The target was a DUF2383 domain-containing protein from the Terrabacteria group.

Target sequence: MVEEKELIKHIYKDSEMGSYTIEVLLKDLKDKDNKIKKYAQELLNQYQEFTKRSKEYLKCDELPKVGRLNKVGARIGINKEIEEDNSDSRIADMLIKGLSMGSIDMEKKIVDYKNVAGKDSLRLASDFQNFQKAAIEKLKEYL

Starting minibinder sequence: MSRDDDDDDDEEFSEVSEDVFLELLRKLFSNDPNSSYVFFYIPQKSIDLDDDELIEFLYRLIQ

All structures and binding effects described here were computed, and only experiments could confirm them.

## Variant 1: L22A

L22A, in the binder's first helix, was predicted to weaken binding. Leu22 had only grazed target Val72 and Ile76, yet with alanine there the binder could not be placed reliably on the target. Such light contacts did not readily explain the loss. The starting design was kept.

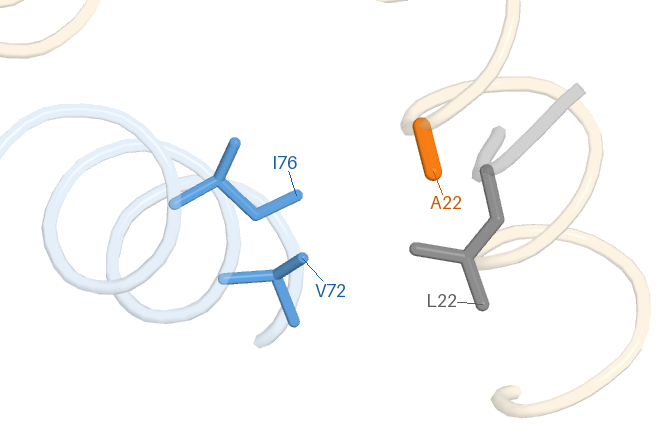
L22A beside target Val72 and Ile76, with the old side chain in gray, the new one in orange and target residues in blue. Only one of the repeated predictions is pictured each time, with dashes for its possible hydrogen bonds; a bond that most other predictions lack is treated as absent in the text.

## Variant 2: F29Y

F29Y, later in the same helix, was predicted to be neutral and was not adopted. Phe29 had rested against target Lys80, whereas tyrosine only skimmed Lys80 and Glu84. The added hydroxyl apparently found no useful partner.

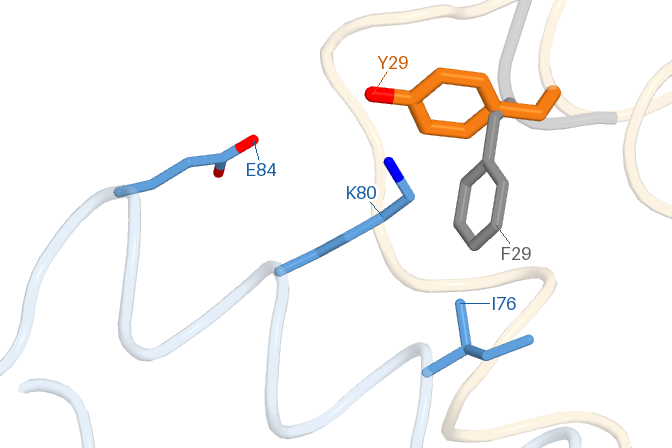
F29Y with target Ile76, Lys80 and Glu84.

## Variant 3: F40Y

With F40Y in the second helix, predicted affinity stayed about level. Phe40 had packed against target Met94, and the more polar tyrosine ring touched it only lightly. Phenylalanine stayed.

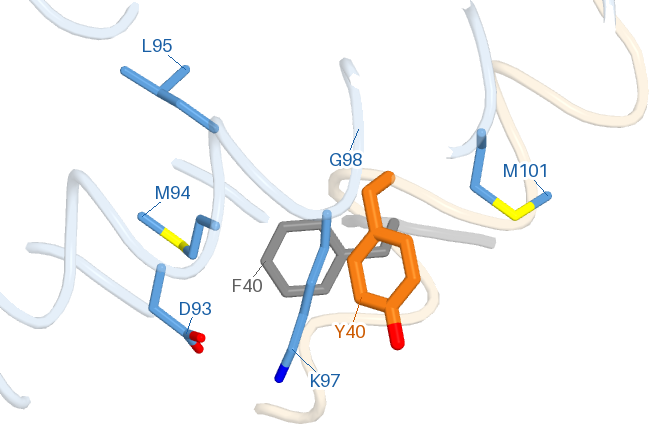
F40Y near target Met94, Lys97, Gly98 and Met101.

## Variant 4: F40L

F40L left predicted binding essentially unchanged. Leucine kept the contact with target Met94 and added Ala74, Gly77 and Ile78, while binder Lys45 gained a salt bridge to target Asp105. Additional contacts thus did not guarantee a better prediction, and the mutation was not carried forward.

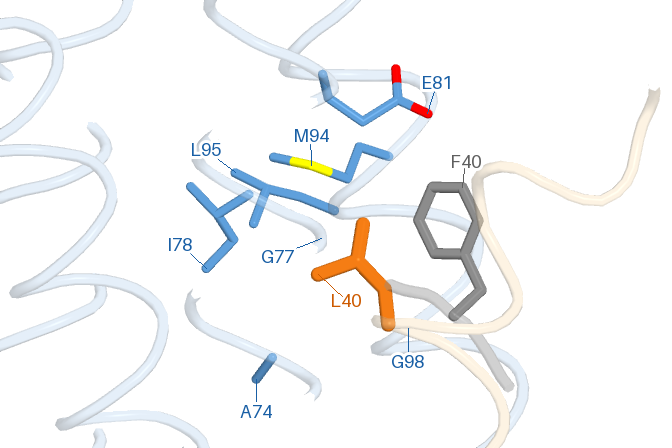
F40L among target Ala74, Gly77, Ile78 and Met94.

## Variant 5: S17G

The first-helix mutation S17G made no clear difference in silico. Serine and glycine alike merely brushed target Leu69, suggesting that this side chain contributed little. The starting sequence remained the best design so far.

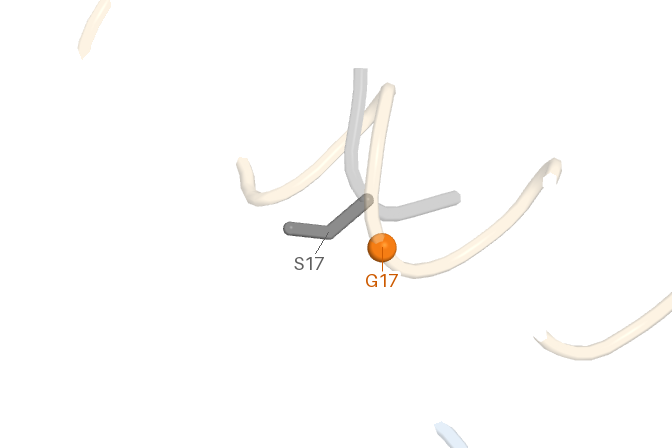
S17G, with no target residue near enough to be drawn.

## Variant 6: E12Y, L25I, F40Y, L54Q

Combining E12Y, L25I, F40Y and L54Q lowered predicted affinity, and the set was dropped. No dependable model of the complex emerged. Beforehand, binder Glu12, in a loop, and Leu25, in the first helix, had lacked steady target contacts, while Phe40 had lain against target Met94 and third-helix Leu54 against target Leu69.

F40Y alone had been neutral. Placing polar glutamine beside the target's leucine was a plausible cost, but no variant isolated it.

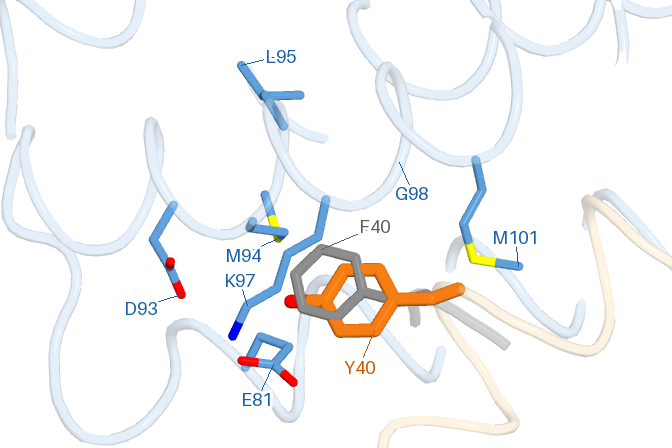
F40Y near target Glu81, Met94, Lys97 and Met101.

## Variant 7: E12D, L25F, Q44G, D51A

The variant carrying E12D, L25F, Q44G and D51A was predicted to bind far more weakly and was discarded. Its position on the target was uncertain, leaving only the old contacts as clues. Binder Glu12 and Leu25 had no consistent partners, but second-helix Gln44 had packed against target Met101, and third-helix Asp51 had hydrogen-bonded to the backbone of target Arg68 and Leu69.

Glycine offers no side chain for packing and tends to destabilize helices, while alanine's methyl group cannot form hydrogen bonds. Either change could have contributed.

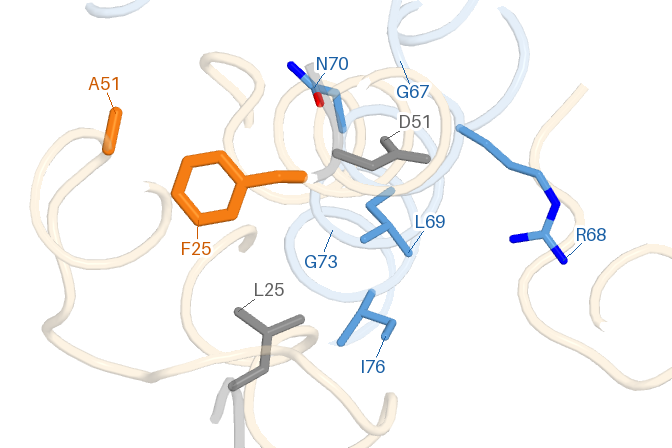
D51A and L25F, with the variant overlaid on the earlier design's pose, near target Arg68, Leu69, Gly73 and Ile76.

## Variant 8: L22I, F39I, L49E, L54Y

Together, L22I, F39I, L49E and L54Y underperformed the starting design in silico, and none was kept. Binder Leu54 had packed against target Leu69. The other contacts had been faint: Leu22 with target Val72 and Ile76, second-helix Phe39 with target Ala74 and Gly77, and loop residue Leu49 with target Asn70.

The variant gave no trustworthy bound structure, so the cause remained open. Isoleucine branches near the backbone and may have suited the helices less well, or tyrosine may have fitted poorly against Leu69.

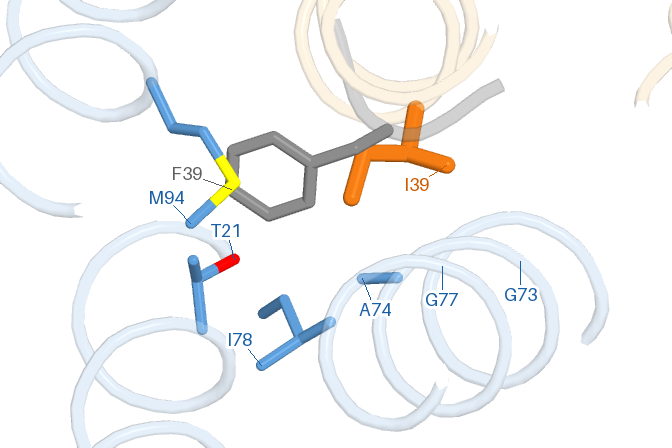
F39I with target Gly73, Ala74, Gly77 and Ile78.

## Variant 9: D51G

D51G was predicted to be strongly deleterious. Asp51 had both leaned on target Leu69 and hydrogen-bonded to the backbone of Arg68 and Leu69, and with glycine no clear binding arrangement was found.

Those target residues began a helix, where exposed backbone NH groups typically welcome an acceptor such as aspartate. Losing that pairing, perhaps along with some stiffness in the binder's third helix, probably explained the drop. The starting design still stood.

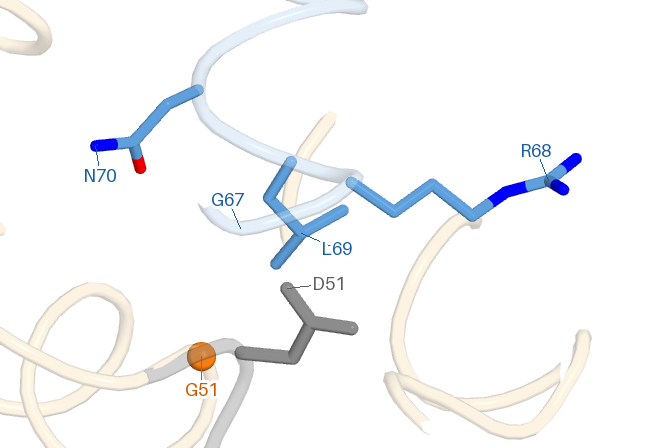
D51G beside target Gly67, Arg68, Leu69 and Asn70.

## Variant 10: S36A, P43Y, Q44Y, D51Q

Combining S36A, P43Y, Q44Y and D51Q raised predicted affinity, and this variant became the best design so far. In the second helix, Pro43 had scarcely reached target Ala74. Tyr43 instead packed against target Met17 and hydrogen-bonded to Thr21 and the backbone of Met17 and Gly18. Tyr44 preserved glutamine's contact with target Met101, added packing against Gly98, Gly102 and Asp105, and hydrogen-bonded to the Gly98 backbone. Glycines leave shallow, open patches on a helix, which plausibly suited flat rings tipped with hydroxyls.

Ser36 had hydrogen-bonded to target Glu81, and Ala36 did so through its backbone while also packing there. Gln51, like aspartate, bonded to the backbone of target Leu69, and it also engaged Gly67 and Asn70.

The binder shifted too, bringing its Phe29, Tyr37 and Phe39 against target Gly77, Met101 and Ala74, respectively, while its Ile47 left target Met17. No single mutation could be credited with the gain.

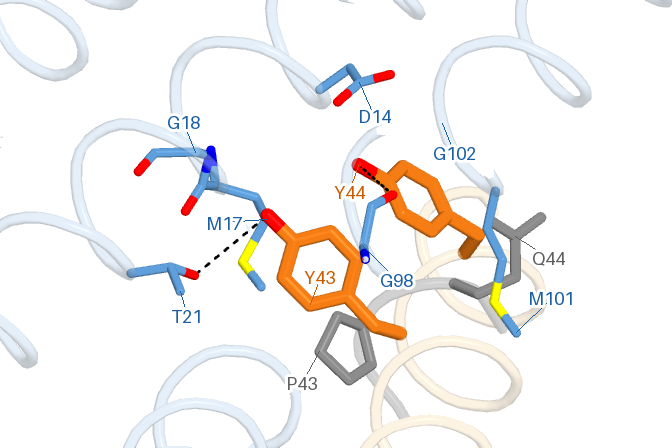
Q44Y and P43Y with target Met17, Gly18, Thr21, Gly98, Met101 and Gly102.

## Variant 11: E18T

After E18T in the first helix, predicted binding was weaker than for the best design so far. Glu18 had formed a salt bridge with target Arg68 and packed against Leu69. Short, uncharged threonine only grazed Leu69, and binder Tyr44 also lost its packing against target Gly98. The missing charge pair was a likely cause, and glutamate was retained.

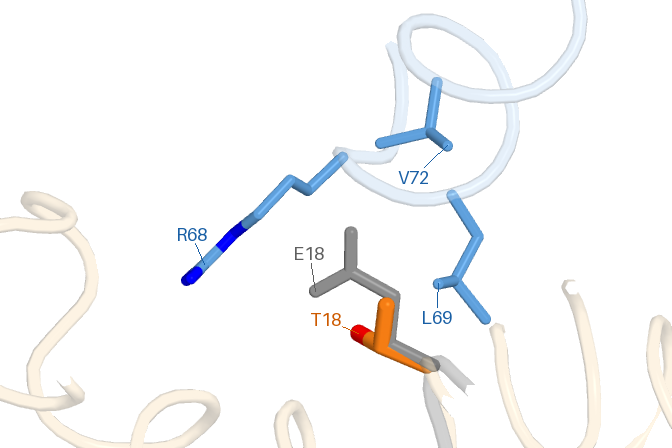
E18T near target Arg68, Leu69 and Val72.

## Variant 12: F29L

F29L was predicted to be beneficial and was carried forward. Phe29 had by now been lying against target Ile76 and Gly77, whereas leucine settled against Lys80. Binder Leu25 gained packing against target Gly73 and Ile76, and binder Phe39 exchanged target Ile78 for Gly73. The smaller side chain may have let the first helix sit more snugly, which the earlier tyrosine would not have allowed.

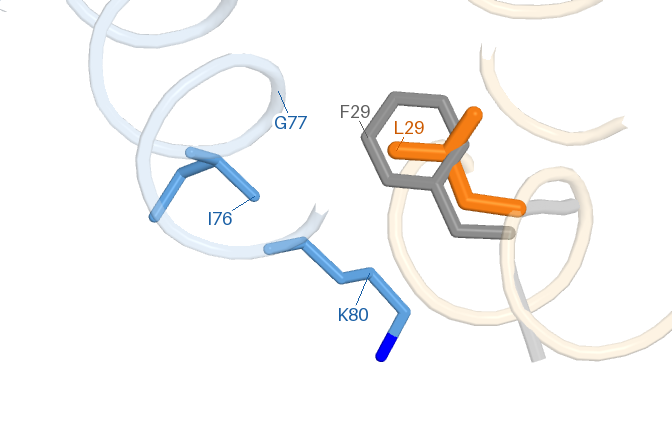
F29L with target Ile76, Gly77 and Lys80.

## Variant 13: D48H

With D48H in the second helix, predicted affinity fell sharply. Asp48 had formed salt bridges with target Lys13 and Lys109 and a hydrogen bond with His10. The histidine variant could not be positioned with confidence. Being bulkier and mostly uncharged, histidine was probably a poor substitute for a carboxylate beside these lysines, and aspartate stayed.

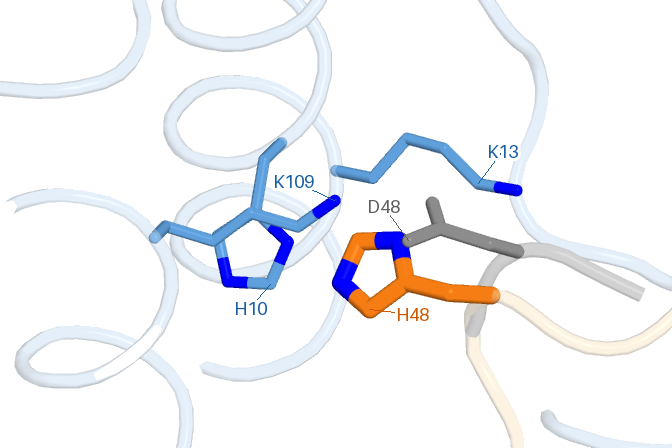
D48H beside target His10, Lys13 and Lys109.

## Variant 14: Q51W

Q51W underperformed the best design so far in silico and was set aside. Tryptophan still packed against target Leu69, but lacked glutamine's contact with Gly67 and its hydrogen bonds to Asn70 and the Leu69 backbone.

The binder moved, with its Phe21 losing target Gly73 and its Leu22 and Leu25 losing target Ile76. New hydrogen bonds from binder Pro33 and Asn34 to target Arg90, and packing of Leu29 against target Ile76, evidently did not compensate. Like D51G, this suggested that position 51 needed a polar group able to meet the target backbone.

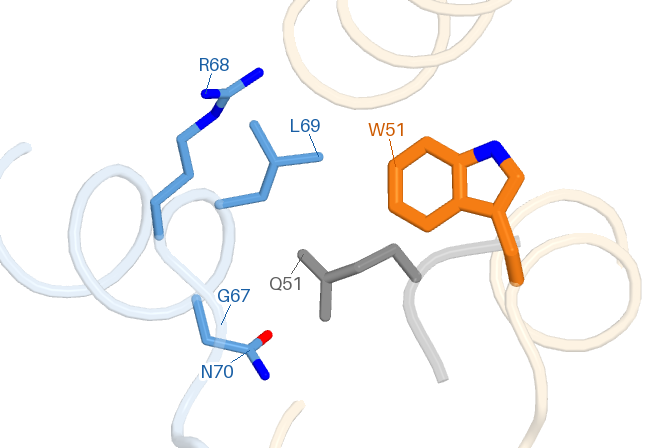
Q51W with target Gly67, Arg68, Leu69 and Asn70.

## Variant 15: L22A

L22A, this time made in the design from variant 12, was predicted to bind far more tightly and was kept. Leu22 had been packing against target Val72 and Ile76, while alanine only brushed Ile76. Elsewhere, binder Asp7 gained a salt bridge to target Lys71, Glu18 reached target Val72, and Phe39 traded target Gly73 for Ile78. Binder Tyr37 lost its contact with target Met101.

The same mutation had been predicted to be deleterious in the starting design. Perhaps leucine became an obstacle only after the intervening mutations had reseated the binder, although the contacts did not establish this. A mutation rejected in one background could evidently merit retesting in another.

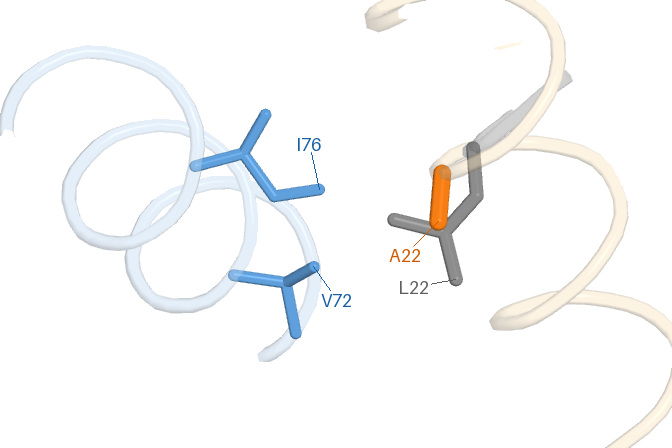
L22A next to target Val72 and Ile76.

## Variant 16: F13N, A36N, F39Y, I55W

With F13N, A36N, F39Y and I55W together, predicted binding was much weaker, and the set was rejected. In a binder loop, Asn13 lost phenylalanine's light touch on target Arg68. Asn36 replaced alanine's packing and backbone hydrogen bond to target Glu81 with glancing contacts. Tyr39 kept target Ala74 and Gly77 but swapped Ile78 for Gly73, and third-helix Trp55 only skimmed target Leu69, where isoleucine had packed.

Among other rearrangements, binder Ser35 switched its hydrogen bond from target Glu81 to Lys80. The larger side chains may have disturbed close fits around Glu81 and Leu69, but their effects could not be separated.

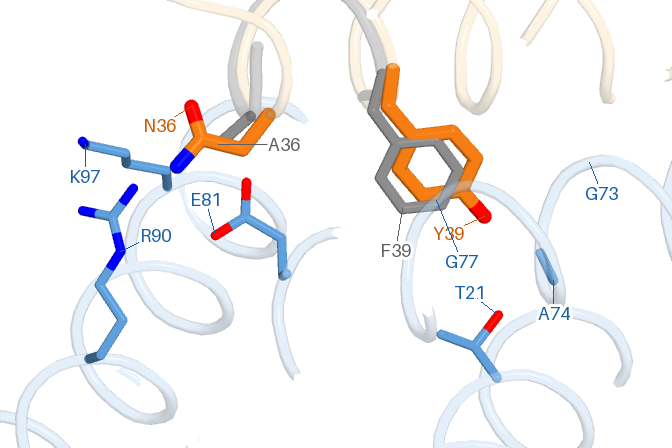
F39Y and A36N near target Gly73, Ala74, Gly77, Glu81, Arg90 and Lys97.

## What the predictions favored

Variant 15 was the best design overall, carrying L22A, F29L, S36A, P43Y, Q44Y and D51Q. It far outperformed the start in silico, and its interface was modelled with confidence.

Final sequence: MSRDDDDDDDEEFSEVSEDVFAELLRKLLSNDPNSAYVFFYIYYKSIDLDQDELIEFLYRLIQ

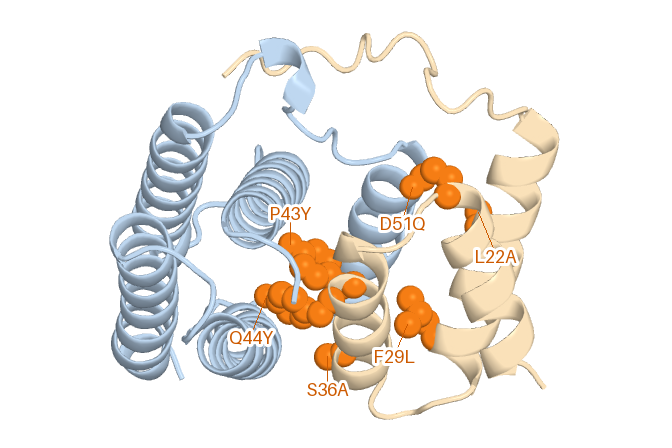
The whole final complex, with the target in pale blue, the binder in pale orange and side chains that differ from the start as orange spheres.

The predictions favored hydrophobic cover along the target surface from Leu69 to Lys80, supplied by binder Phe21, Leu25, Leu29, Phe39, Leu54 and Ile55. Once the binder had shifted, smaller side chains were preferred at its positions 22 and 29. Tyrosines at binder positions 43 and 44 combined packing with hydrogen bonds near target Gly18 and Gly98, though their benefit was seen only together with Ala36 and Gln51. Binder position 40, facing target Met94, tolerated phenylalanine, tyrosine or leucine in the starting design.

Among the binder's polar anchors, the predictions favored an acid at position 18 for target Arg68, another at 48 for target Lys13 and Lys109, and aspartate or glutamine at 51 for the backbone around target Leu69. They argued against removing either acid, placing glycine or tryptophan at 51 and, less certainly, enlarging positions 36 and 55 or replacing Leu54.